A lone tryptophan stood out in the binding site, among phenylalanines, aliphatic side chains and charged residues. The target was a retrovirus-related Pol polyprotein from transposon TNT 1-94, from Endopterygota, possibly just one domain of it.

Target sequence: MTTNYLVSVPKLKGRENYSEWAFAAENFLILEGMSDCIKSETVPEEIGAAGDAKTRAKLILTIDSSLYVHIKSVQTTRELWKKLKNLFDDSGFTRRISLLRSLISIRLENSVSMTSYVTQIIETSQKLSGTGFKINDEWVASLLLAGLTENIPQ

Starting minibinder, 68 residues: MEEEIKEFKELQKKIKHNKEIREKVREALLDYVDNHKELDFEELIELVIKHGIKVMRKLIKEEEEKNQ

The two are predicted to dock like this:
Amino acid sequence: MTTNYLVSVPKLKGRENYSEWAFAAENFLILEGMSDCIKSETVPEEIGAAGDAKTRAKLILTIDSSLYVHIKSVQTTRELWKKLKNLFDDSGFTRRISLLRSLISIRLENSVSMTSYVTQIIETSQKLSGTGFKINDEWVASLLLAGLTENIPQ
Amino acid sequence: MEEEIKEFKELQKKIKHNKEIREKVREALLDYVDNHKELDFEELIELVIKHGIKVMRKLIKEEEEKNQ
């Protein structure tokens, strides 16, 4: 008897059920022998582009259509998985929000020195990149200016 | 997006000597982040930048009107 494991994956509706969906979806991939699609940086040779495309399509069928606008541009299962995690994983999102708020909040007048001020901004931007999102360097530079007095060299 | 970041930077240059406006802009950006947590993070960053531009334009115009 052939078991369709896909019917056991709940429909992803957003942050409210991402954790439940992700757990079920990952186990679906394990049962299909496709878990390397989300663990490897590139499409595994044993799976191939066609196998990856089929796996991505199966996962998309478990996603509520209201969310398709966010995922139309992804081309691999790995990209899909990473995009959904960035969108809906509360722990990753909460950390990114905290880091963004910190970046905006850093003030020169609250810093021991100009070097400390610049280091905090760069360090916070690098921490944010470590969560999987790279802030545009020119905007980071403009935030530096937002905290400056008239005496700051550039 | 590059054009918006460029404009953000130019507007900040206009307000760099006005601490009250700089702090109002900072508060507006933080408030925007806190009230739009439902957004995709990349989209949130883009909208924060655009919101900052909007707020800076408004505050600069209000400051100019006070001097009339």

All structures and binding changes here were computed, not measured.

At the start, the binder's first and third helices met that tryptophan, Trp139, while its second lay along the target's Ile97, Leu100, Arg101 and Ile104. Each trial made replacements in the running best binder, initially this design.

Trial 1 changed Asp34 and Glu38 to Trp, which was predicted to weaken binding greatly. Asp34 had formed a salt bridge with the target's Arg101, and Glu38 a backbone hydrogen bond to its Arg15. No reliable pose emerged. Tryptophan cannot supply that salt bridge, though either replacement could have been responsible.

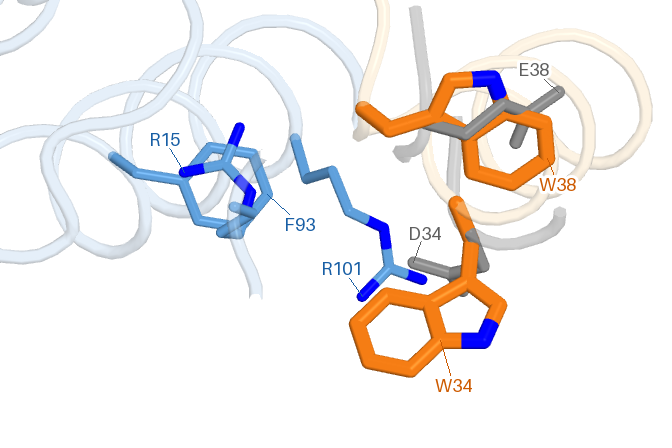
Asp34 and Glu38 to Trp near Arg15, Phe93 and Arg101, with old side chains gray, new ones orange and target residues blue. Only one of the repeated predictions is pictured each time, with dashes for its possible hydrogen bonds; the text follows the consensus of the predictions, so the two can differ.

Carrying Phe8 to Arg and Lys37 to Pro, trial 2 was probably a far weaker binder. Phe8 had rested on the target's Trp139, while loop residue Lys37 had hydrogen-bonded to its Arg15 through the backbone. The complex became uncertain, perhaps because an aromatic contact was removed or proline constrained the loop.

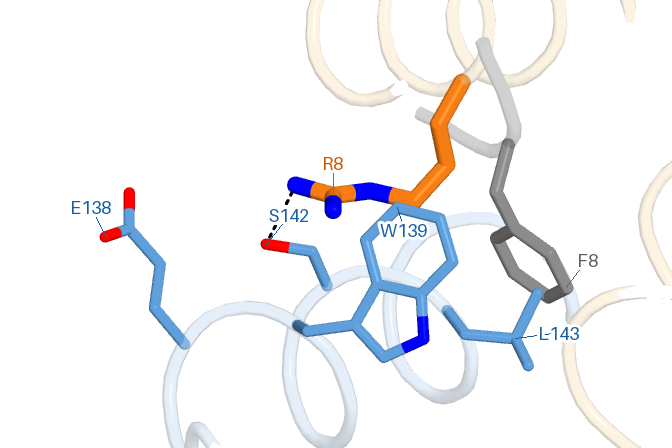
Phe8 to Arg beside the target's Glu138, Trp139, Ser142 and Leu143.

In trial 3, Ile45 to Val won on predicted affinity and became the running best. This third-helix position kept the target's Phe133 and Trp139 but let go of its Leu100 and Ile135. Fewer contacts do not explain a gain, although the smaller side chain may have let the helix settle more comfortably.

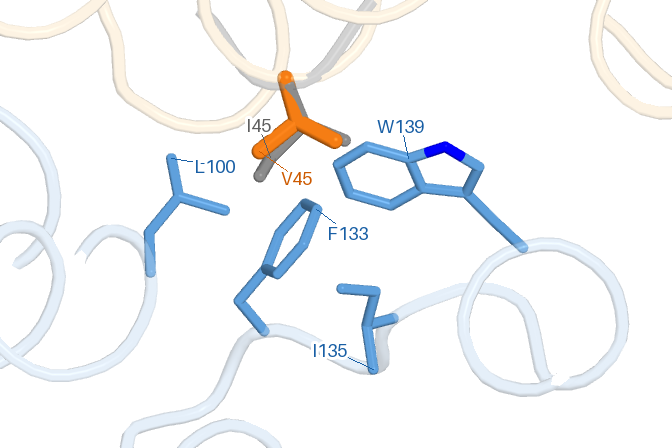
Ile45 to Val among the target's Leu100, Phe133, Ile135 and Trp139.

Trial 4, Leu30 to Asp with Lys37 to Trp, made the modelled binder stick far less tightly. Leu30, on the second helix, had covered the target's Ile104 and Arg101. No dependable pose remained. Burying a carboxylate against isoleucine is usually costly, but the bulky loop replacement may also have hurt.

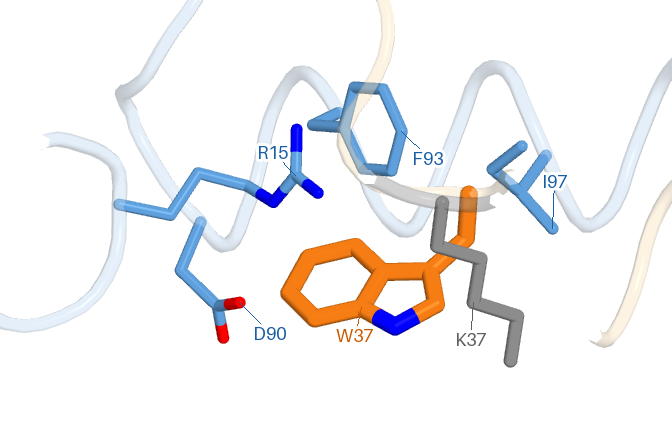
Lys37 to Trp, laid onto the earlier pose, near the target's Arg15, Phe93 and Ile97.

Applied together in trial 5, Lys16 to Val, Lys19 to Tyr and Phe41 to Leu strongly disfavored predicted binding. Lys16 had lacked a steady partner, Lys19 had paired with the target's Glu109, and Phe41 had filled a pocket formed by its Phe93, Arg96, Ile97, Leu100, Leu128 and Phe133. With both charge pair and ring removed, the binder could not be placed reliably.

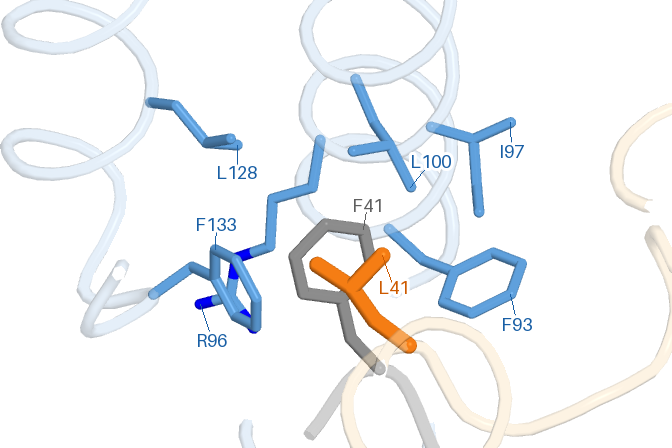
Phe41 to Leu among the target's Phe93, Arg96, Ile97, Leu100, Leu128 and Phe133.

Trial 6 changed only Phe41 to Ile, which probably lowered affinity sharply. Again no trustworthy pose appeared. Isoleucine is also hydrophobic, so the pocket seemed to need the size and flat shape of the ring.

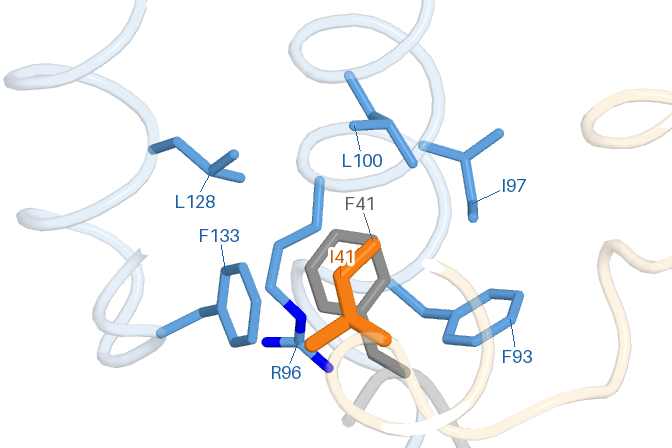
Phe41 to Ile near the target's Phe93, Leu100 and Phe133.

What Phe8 to Arg and Val45 to Leu did in trial 7 was weaken predicted binding greatly. Arg8 left the target's Trp139 and Leu143 for a salt bridge with its Glu138 and a hydrogen bond to its Ser142. Leu45 traded the target's Phe133 for Leu100, and the binder's Ile5 also lost Trp139. New polar bonds apparently could not repay the disturbed hydrophobic packing.

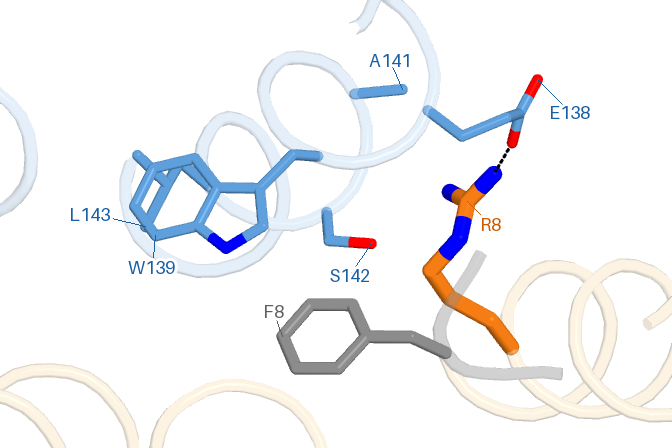
Phe8 to Arg near the target's Glu138, Trp139, Ser142 and Leu143.

With His17 to Lys and Phe41 to Ala, trial 8 was expected to bind far more weakly. His17 had only grazed the target's Glu150, whereas alanine would leave the Phe41 pocket mostly empty. The latter was the likelier reason no convincing pose formed.

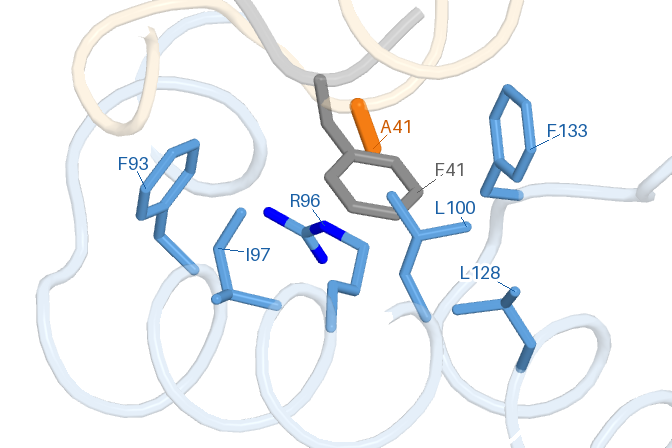
Phe41 to Ala, laid onto the earlier pose, near the target's Phe93, Leu100 and Phe133.

Against the running best, Glu38 to His in trial 9 roughly tied on predicted affinity and was not kept. Both loop residues merely brushed the target's Arg15, suggesting that the negative charge contributed little.

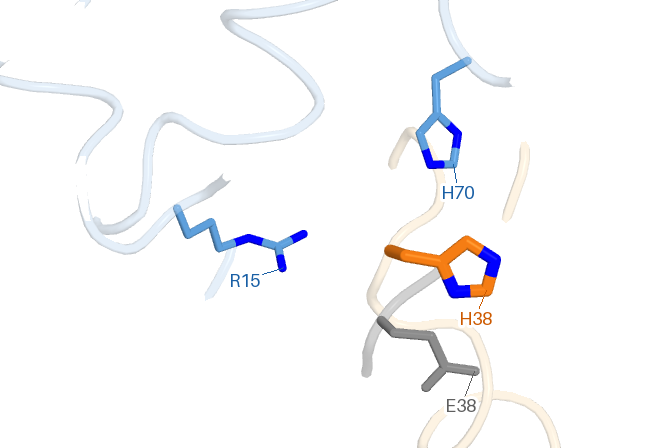
Glu38 to His near the target's Arg15 and His70.

Trial 10 combined Glu38 to Ile, Phe41 to Trp and Glu42 to Ile, and the modelled binder held on far less tightly. Glu42 had paired with the target's Lys83 and leaned on its Phe133. Losing that charge or overfilling the Phe41 pocket could explain the lack of a reliable pose.

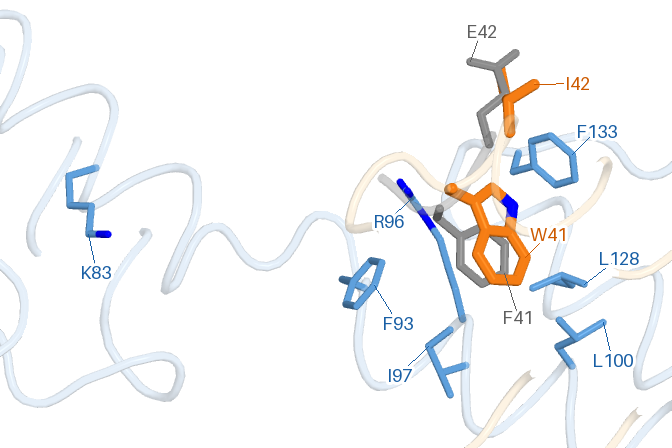
Phe41 to Trp and Glu42 to Ile near the target's Lys83, Phe93 and Phe133.

In trial 11, Val45 to Trp and Ile49 to Tyr heavily disfavored computed binding. Both original residues had sat against the target's Trp139. The pose became uncertain, plausibly because the large rings crowded this face of the third helix.

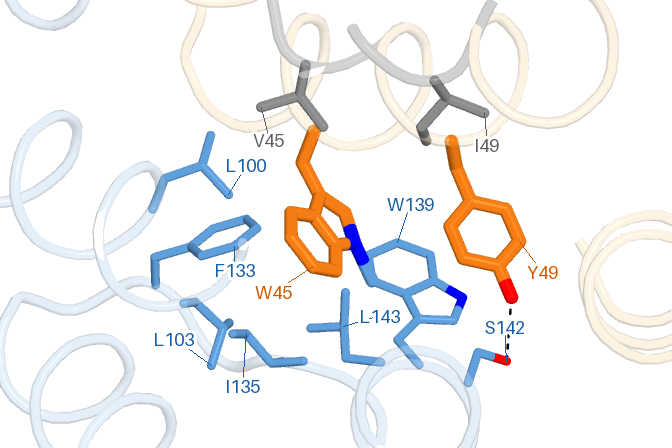
Val45 to Trp and Ile49 to Tyr around the target's Phe133, Ile135 and Trp139.

Per the model, trial 12's Leu30 to Phe and Leu44 to Asn probably cut affinity severely. Leu30 had fitted against the target's Arg101 and Ile104, while Leu44 scarcely reached its Ile97. No credible pose resulted; the ring may have been too bulky, or asparagine may have destabilized the binder's core.

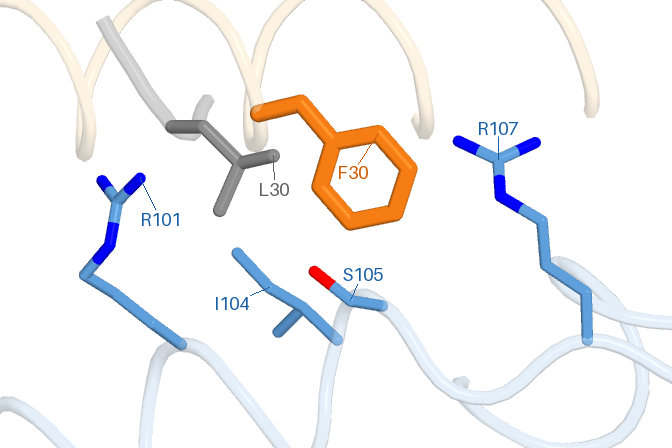
Leu30 to Phe beside the target's Arg101, Ile104, Ser105 and Arg107.

What Lys9 to His and Val33 to Ile did in trial 13 was strengthen predicted binding, giving a new running best. On the first helix, His9 gave up a salt bridge to the target's Glu138 but lay against it and Ala141, hydrogen-bonding to Ser142. On the second, Ile33 kept the target's Ile97 and Leu100 and reached its Arg101. Either closer fit could have helped.

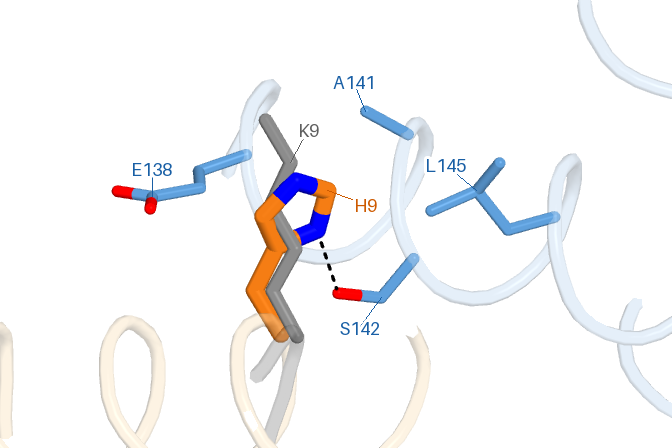
Lys9 to His near the target's Glu138, Ala141, Ser142 and Leu145.

Carrying Lys37 to Phe, Leu39 to Trp and Phe41 to Tyr, trial 14 was probably a weaker binder. Phe37 found no steady partner, Trp39 lost the backbone hydrogen bond to the target's Arg15, and Tyr41 kept the pocket except for Ile97. The added bulk seemingly bought no useful packing.

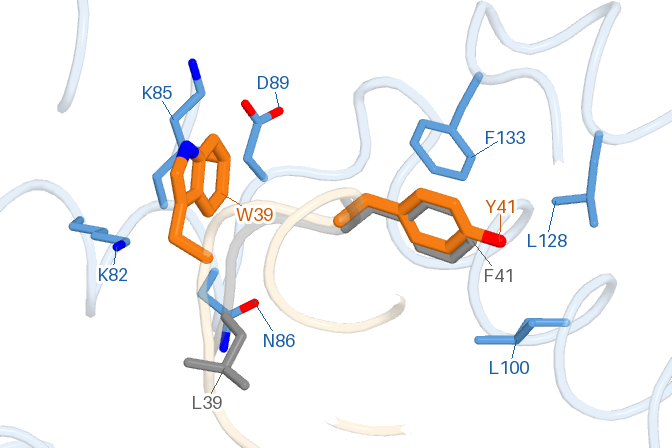
Phe41 to Tyr and Leu39 to Trp, with the old binder laid onto the new pose, near the target's Asn86, Leu100 and Phe133.

In trial 15, His17 to Tyr with Arg22 to Ile about tied on predicted affinity and was set aside. Tyr17 lost touch with the target's Glu150. Ile22 gave up hydrogen bonds to the target's backbone at Ala146 and Leu148 but rested on Ala146 and Thr149, perhaps compensating.

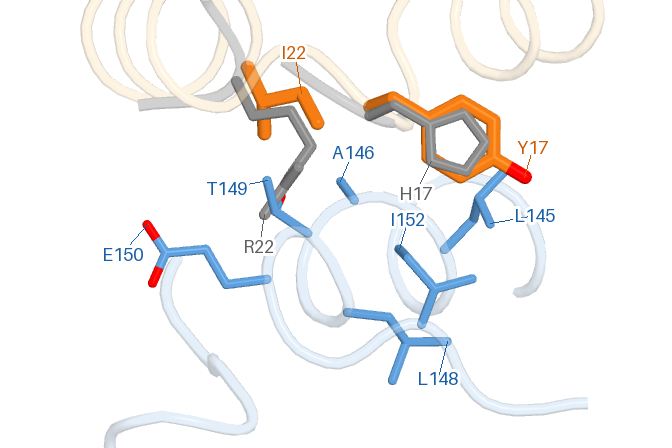
Arg22 to Ile and His17 to Tyr near the target's Ala146, Leu148, Thr149 and Glu150.

Put simply, trial 16's Arg26 to Leu made the modelled binder stick less tightly. Despite lying near the target's like-charged Arg107, this second-helix arginine had hydrogen-bonded to its backbone at Ile104 and Ala146. Leucine only touched Ile104 and Ser105, and the binder's Lys19 lost its salt bridge. Relieving the repulsion apparently did not cover those losses.

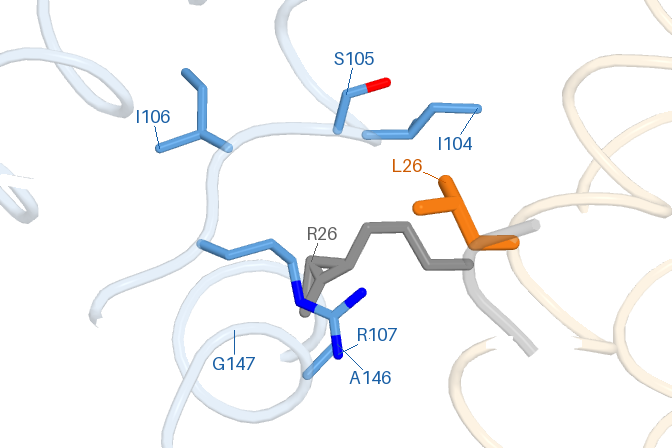
Arg26 to Leu near the target's Ile104, Ser105, Arg107 and Ala146.

Applied in trial 17, His9 to Lys, Arg26 to Ile and Ile33 to Val disfavored predicted binding. Lys9 regained the target's Glu138 as a salt-bridge partner, Val33 lost its Arg101, and Ile26 touched only its Arg107. Reversing trial 13 and removing arginine's hydrogen bonds could each have contributed.

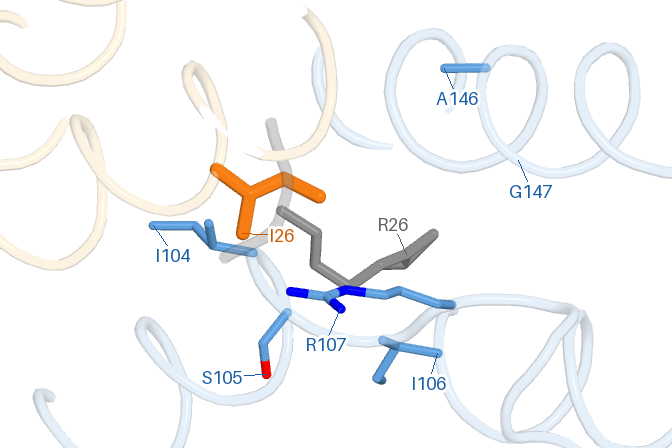
Arg26 to Ile near the target's Ile104, Arg107 and Ala146.

In trial 18, Lys13 to Leu, Arg26 to Leu and Lys37 to Gln probably boosted affinity, and all were kept. Leu13, like lysine, hardly met the target's Leu145. Leu26 now nestled against the target's Ile104, Arg107 and Ala146, and Gln37 settled on its Phe93 and Ile97. Since Leu26 alone had fared worse, the gain seemed to depend on one or both companions, possibly through less positive charge near the target's arginines.

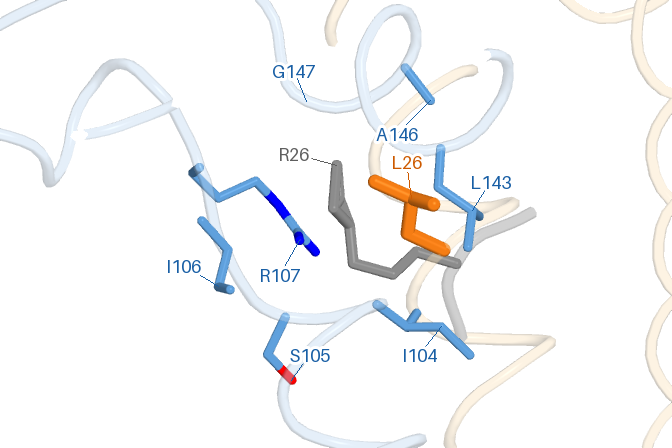
Arg26 to Leu among the target's Ile104, Arg107, Leu143 and Ala146.

That variant was the overall best, predicted to bind far better than the start, with a confidently modelled interface. It carried His9, Leu13, Leu26, Ile33, Gln37 and Val45.

Final sequence: MEEEIKEFHELQLKIKHNKEIREKVLEALLDYIDNHQELDFEELVELVIKHGIKVMRKLIKEEEEKNQ

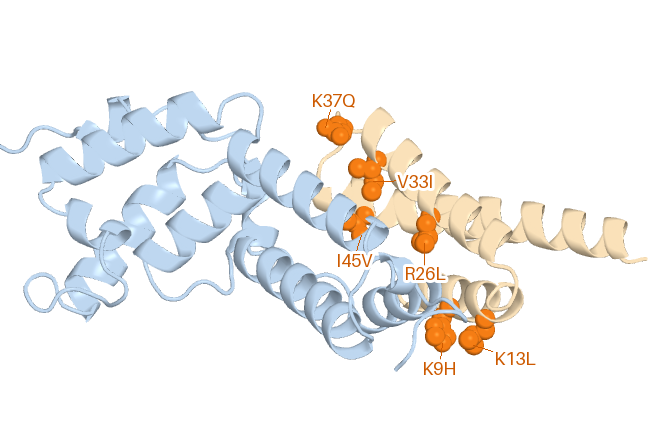
The final complex, with the target pale blue, the binder pale orange and side chains differing from the start as orange spheres.

For this target, the predictions favored phenylalanine at binder position 41, in the pocket between the target's Phe93 and Phe133, and a small valine at 45. The best design surrounded the target's Trp139 with Ile5, Phe8, Val48 and Ile49, and covered its Ile97 to Ile104 stretch with the aliphatic Leu29, Leu30 and Ile33. Around these, it kept salt bridges from Lys19, Glu23 and Asp34 to the target's Glu109, Arg107 and Arg101, and hydrogen bonds from His9, Arg22 and the Leu39 backbone. Leu26 was favored only alongside Leu13 and Gln37.

The predictions argued against replacing Phe41 and, less conclusively because those changes came in groups, against charge at 8 or 30 and large rings at 30, 34, 37, 39, 45 or 49.